The target is a polyketide cyclase from Pseudomonadota.

Target sequence: MDRRRFGLALVAAPVAAVPAMAADATLEANKKVVLDFYEKALNQRDFEAAAKHFGDRYIQHNPTAPDGIEGFRRFLAFLKERNPNGRNEIKRVLADGDLVALHVHSRREPADRGLAIVDIFRLEAGKIVEHWDVIQPVPETAANSNGMF

Starting minibinder sequence: EDEDELSAEEIAEVREILDTLQGFLDQTDDDSPAIEFARELLEDTREFLDREGRRLGRTGRASPGSKRQADQYYDLLEDAVELLEDRLAAAR

Every structure and binding effect described here is predicted by computation rather than measured.

The first design makes two mutations in the starting binder, E40Y in helix 2 and Y73R in helix 3. E40 forms a salt bridge with target R74, while Y73 rests on target T64 and hydrogen-bonds to the neighboring P63 backbone. Computed binding drops sharply. The binder docks differently, with Y40 against target A77, F78 and E81, and R73 near target R74. Trading a salt bridge for charge repulsion is a likely cause.

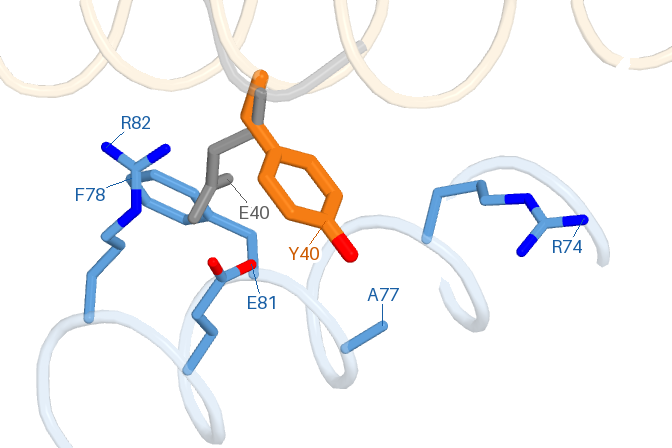
E40Y with the old binder overlaid on the new pose, showing the old side chain in gray, the new in orange, and target R74, A77, F78, E81 and R82 in blue. In every panel, a dashed line is a polar contact in that particular model; the description keeps to bonds found in a majority of the models.

The starting binder remains the parent for Q72L and D79F, both in helix 3. Q72 contacts target T64, and D79 lies against target F78 and R82 while pairing with R108. Computed binding goes far down. F79 meets target F78, E81 and R82, but the pose shifts and binder E82 and D86 lose their salt bridges to R82. New bridges from binder D75 to both arginines apparently do not compensate.

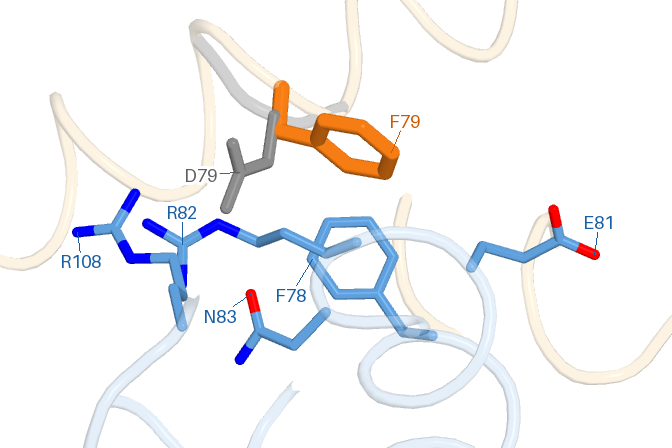
D79F beside target F78, E81, R82, N83 and R108.

F37L and E40M alter helix 2, where F37 sits among target P66, R74, F75 and F78, and E40 pairs with R74. The fall in computed binding is large. No reliable pose emerges, so the loss of the ring and the charge is only a plausible explanation.

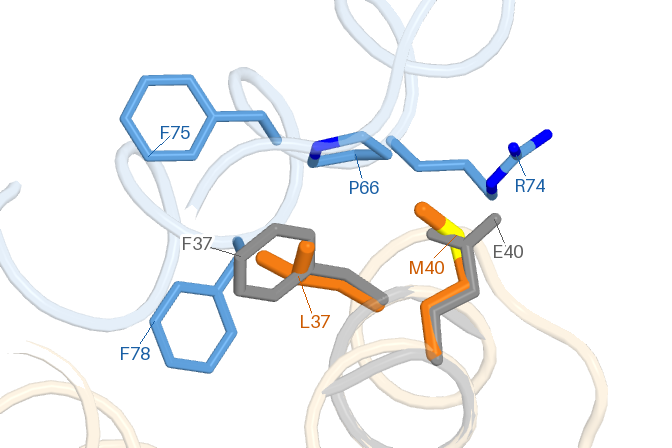
F37L and E40M overlaid on the parent's pose, with target P66, R74, F75 and F78.

P33K and A34H replace helix 2 residues that touch target R74 and A77, respectively. Computed binding goes down steeply. The binder cannot be placed with confidence, though crowding or a positive charge near target R74 could be responsible.

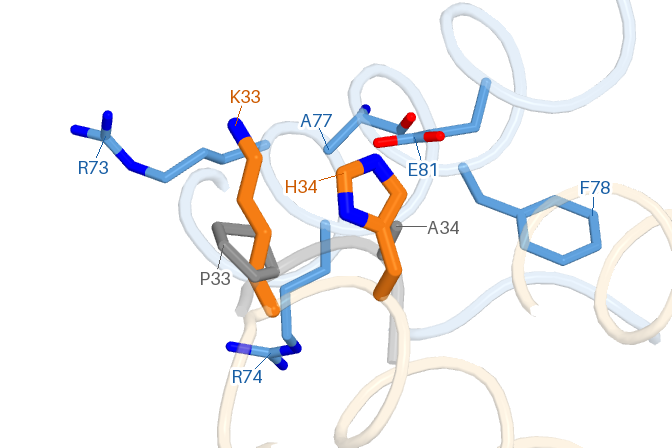
P33K and A34H overlaid on the parent's pose, near target R73, R74 and A77.

Another design pairs P33K, at the contact with target R74, with D75P, at a helix 3 position lacking a steady target contact. Computed binding goes down. K33 lies against target R73 and R74, P75 grazes target R108, and binder L76 settles on target T64. Either lysine beside arginines or proline within a helix could be costly.

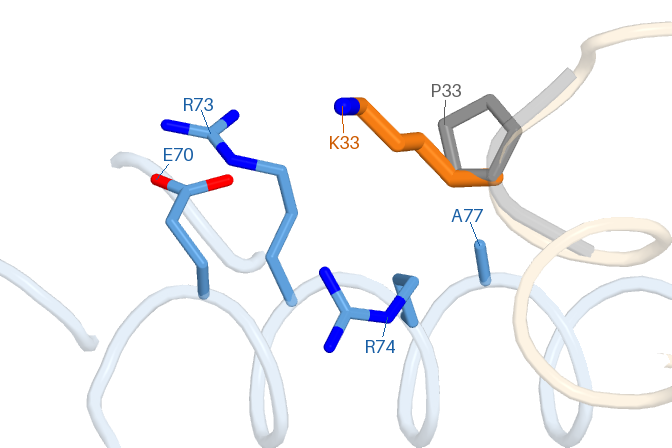
P33K beside target E70, R73, R74 and A77.

Y73V and E82M change helix 3, where Y73 contacts target P63 and T64 and E82 pairs with target R82. Computed binding holds about level. V73 still touches T64 and M82 lies along R82, suggesting that the lost hydrogen bond and salt bridge are dispensable. Neither mutation is kept.

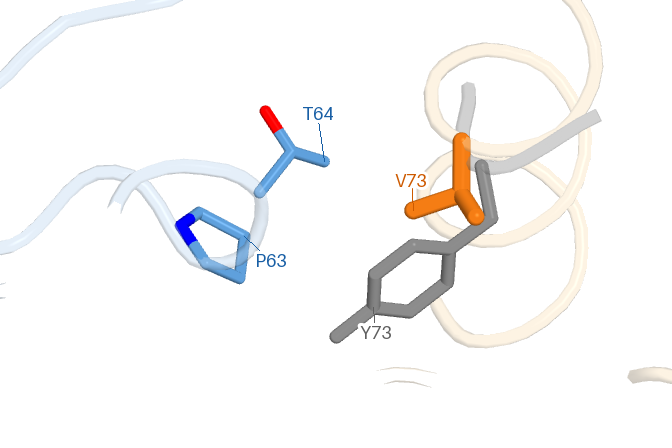
Y73V with target P63 and T64.

A34G alters the helix 2 contact with target A77, and L83V the helix 3 contact with target F78, E81 and R82. Together they send computed binding far down. G34 only skims the target, V83 keeps the same partners, and the salt bridge from binder D86 to target R82 gives way to one from binder D79. Looser packing or less stable helices may explain the loss.

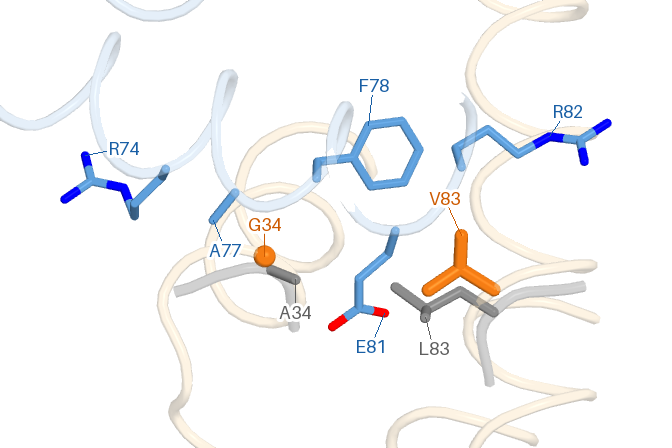
A34G and L83V with target R74, A77, F78, E81 and R82.

F37Y changes the ring lying among target P66, R74, F75 and F78, while Y73E replaces the one beside target P63 and T64. A large drop in computed binding follows. Y37 keeps its neighbors and adds a hydrogen bond to the T64 backbone, while E73 touches T64 but loses the bond to P63. The contacts do not clearly explain a loss this size.

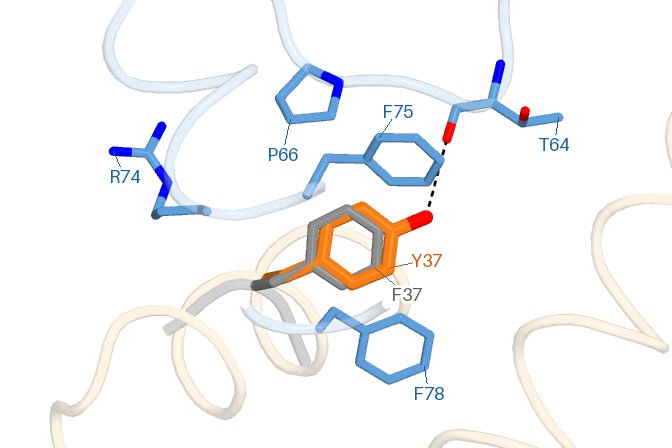
F37Y among target T64, P66, R74, F75 and F78.

P33Y and D79Q replace the proline on target R74 and the aspartate that contacts target F78, R82 and R108. Computed binding falls far below the parent's. There is no dependable pose to inspect, but bulk at 33 and the missing charge at 79 are both possible causes.

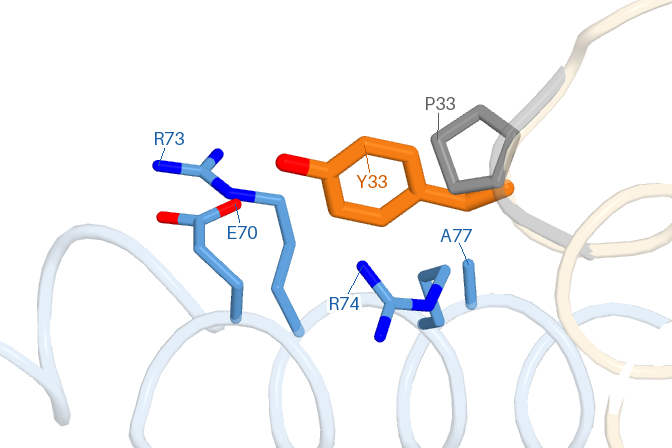
P33Y overlaid on the parent's pose, near target E70, R73, R74 and A77.

E36Q changes a helix 2 residue resting on target R74, and Y73I changes the contact with target P63 and T64. Computed binding barely moves. Q36 still rests on R74, while I73 only brushes T64, so neither the charge at 36 nor the ring at 73 seems essential. The parent stays.

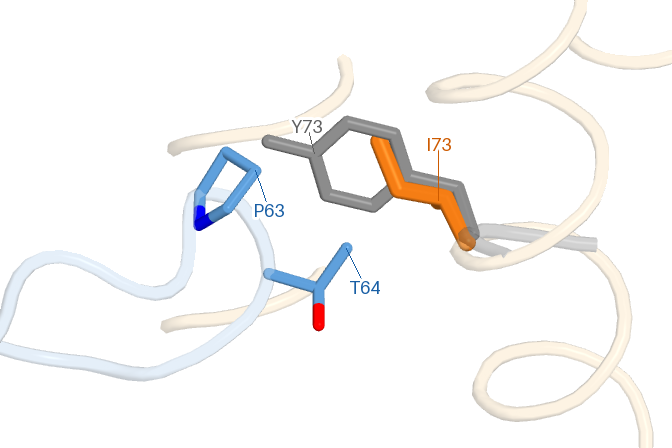
Y73I with target P63 and T64.

E40D shortens the partner of target R74, and A80L enlarges a helix 3 residue facing target F78. Computed binding goes down heavily. D40 keeps the salt bridge but loses its packing on R74, and binder L80 and L76 both touch F78. The shorter acid may fit less well, or L80 may crowd the interface.

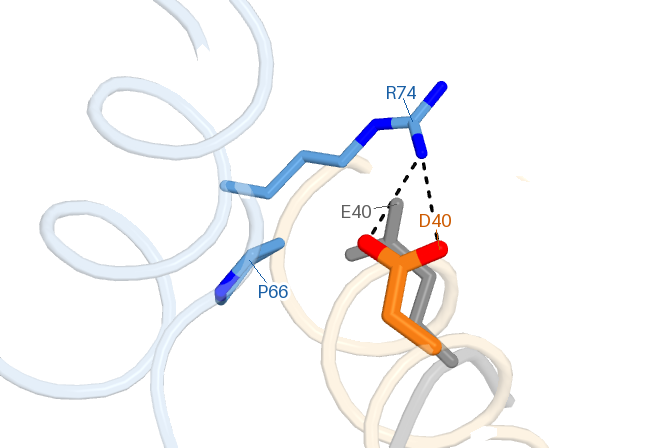
E40D with target P66 and R74.

F37L comes next with R87H in helix 3. F37 contacts target P66, R74, F75 and F78, and R87 pairs with target E81. The design loses a great deal of computed binding. Its pose is uncertain, and the similar outcome of the earlier F37L design casts suspicion on removing the ring.

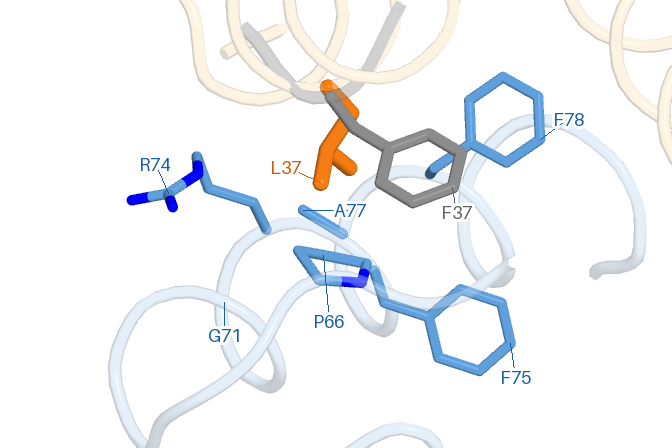
F37L overlaid on the parent's pose, among target P66, R74, F75 and F78.

A38V alters a helix 2 residue with no steady target contact, and L76W a helix 3 residue that only grazes target T64 and F78. Computed binding goes up, and this design becomes the parent. V38 reaches F78, and W76 spreads across target F75, F78, L79 and R108. Binder D75 and D79 gain salt bridges to target R108 and R82, respectively, while binder D86 loses its bridge. Fuller coverage of the hydrophobic patch probably helps, though neither mutation is tested alone.

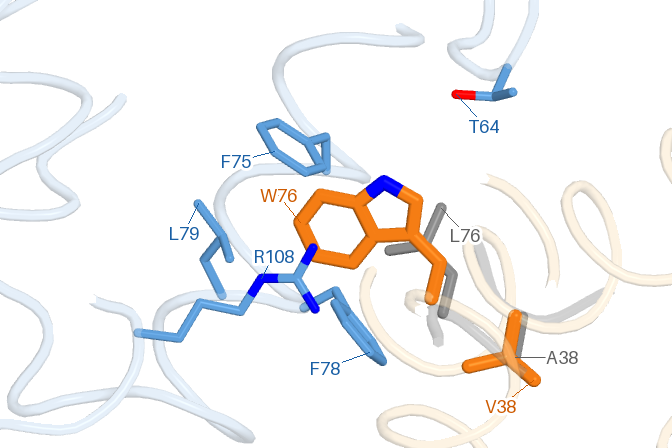
A38V and L76W with target T64, F75, F78, L79 and R108.

On this parent, F37Y modifies the ring among target P66, R74, F75 and F78, and W76L removes the tryptophan covering target F75, F78, L79 and R108. Computed binding is essentially unchanged. Y37 keeps the same partners, while L76 makes only glancing contacts. Either V38 supplies much of the previous gain or Y37 offsets the loss of W76. The parent is retained.

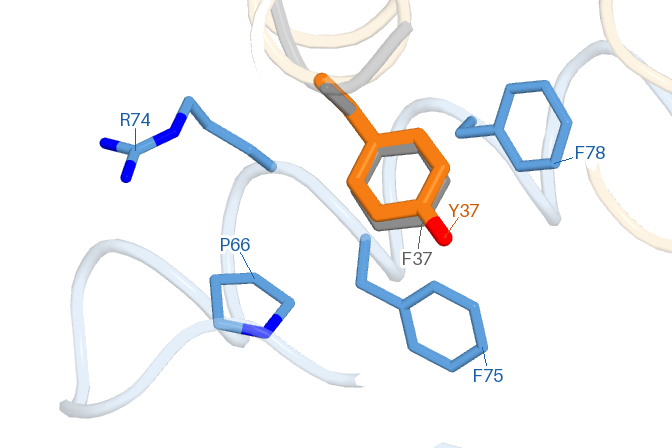
F37Y with target P66, R74, F75 and F78.

F37L and E82Q replace that same ring and a glutamate paired with target R82. Computed binding plunges. No trustworthy pose results. Since binder position 82 tolerates methionine in an earlier design, leucine at 37 is the likelier cause.

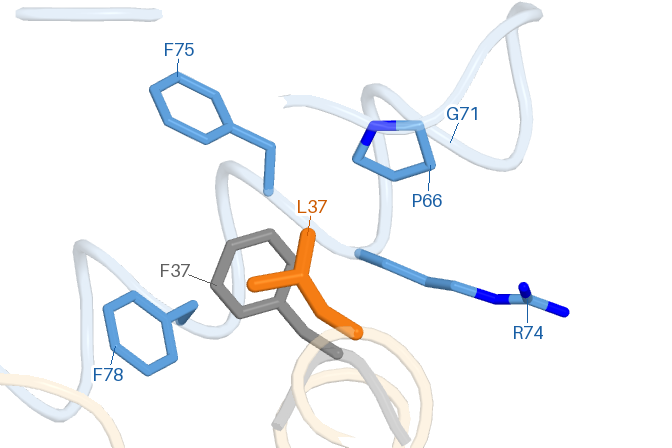
F37L overlaid on the parent's pose, with target P66, G71, R74, F75 and F78.

F37Y, at the contact with target P66, R74, F75 and F78, is combined with R87K, at the salt bridge to target E81. Computed binding rises, and both mutations are kept. Y37 and K87 preserve those contacts, and binder A34 now also touches E81. Subtly better seating is possible, but the contacts do not show which mutation is responsible.

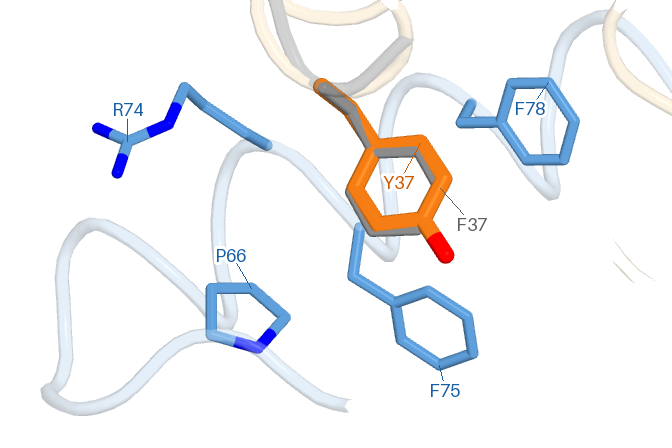
F37Y against target P66, R74, F75 and F78.

The best design overall carries F37Y, A38V, L76W and R87K, with a confidently modelled interface and higher computed binding than the starting binder.

Final sequence: EDEDELSAEEIAEVREILDTLQGFLDQTDDDSPAIEYVRELLEDTREFLDREGRRLGRTGRASPGSKRQADQYYDWLEDAVELLEDKLAAAR

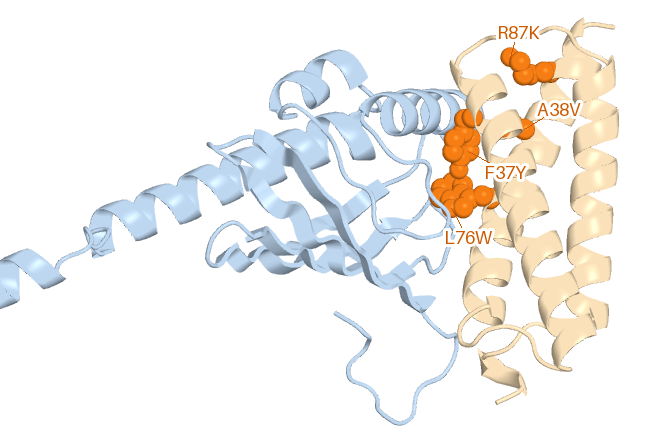
The whole final complex, with the target in pale blue, the binder in pale orange, and the F37Y, A38V, L76W and R87K side chains as orange spheres.

The predictions favor a binder that covers the hydrophobic patch around target F75 and F78 and matches the charges at its rim. Binder position 37 appears to need an aromatic ring, either phenylalanine or, at least alongside V38, tyrosine. Binder V38 and W76 extend the packing, although leucine serves at 76 when Y37 and V38 are present. A34, A80 and L83 complete the binder's hydrophobic face. At the rim, the favored designs keep glutamate at 40 for target R74, aspartate at 79 for target R82 and R108, and lysine or arginine at 87 for target E81. Binder positions 36, 73 and 82 accept the neutral replacements tried.

The predictions argue most consistently against leucine at binder position 37. Computed binding also goes down in designs that put a charge at 73, introduce proline at 75, or replace binder P33, A34, E40, D79, A80 or L83. Those mutations all come in pairs, so each individual warning remains an inference.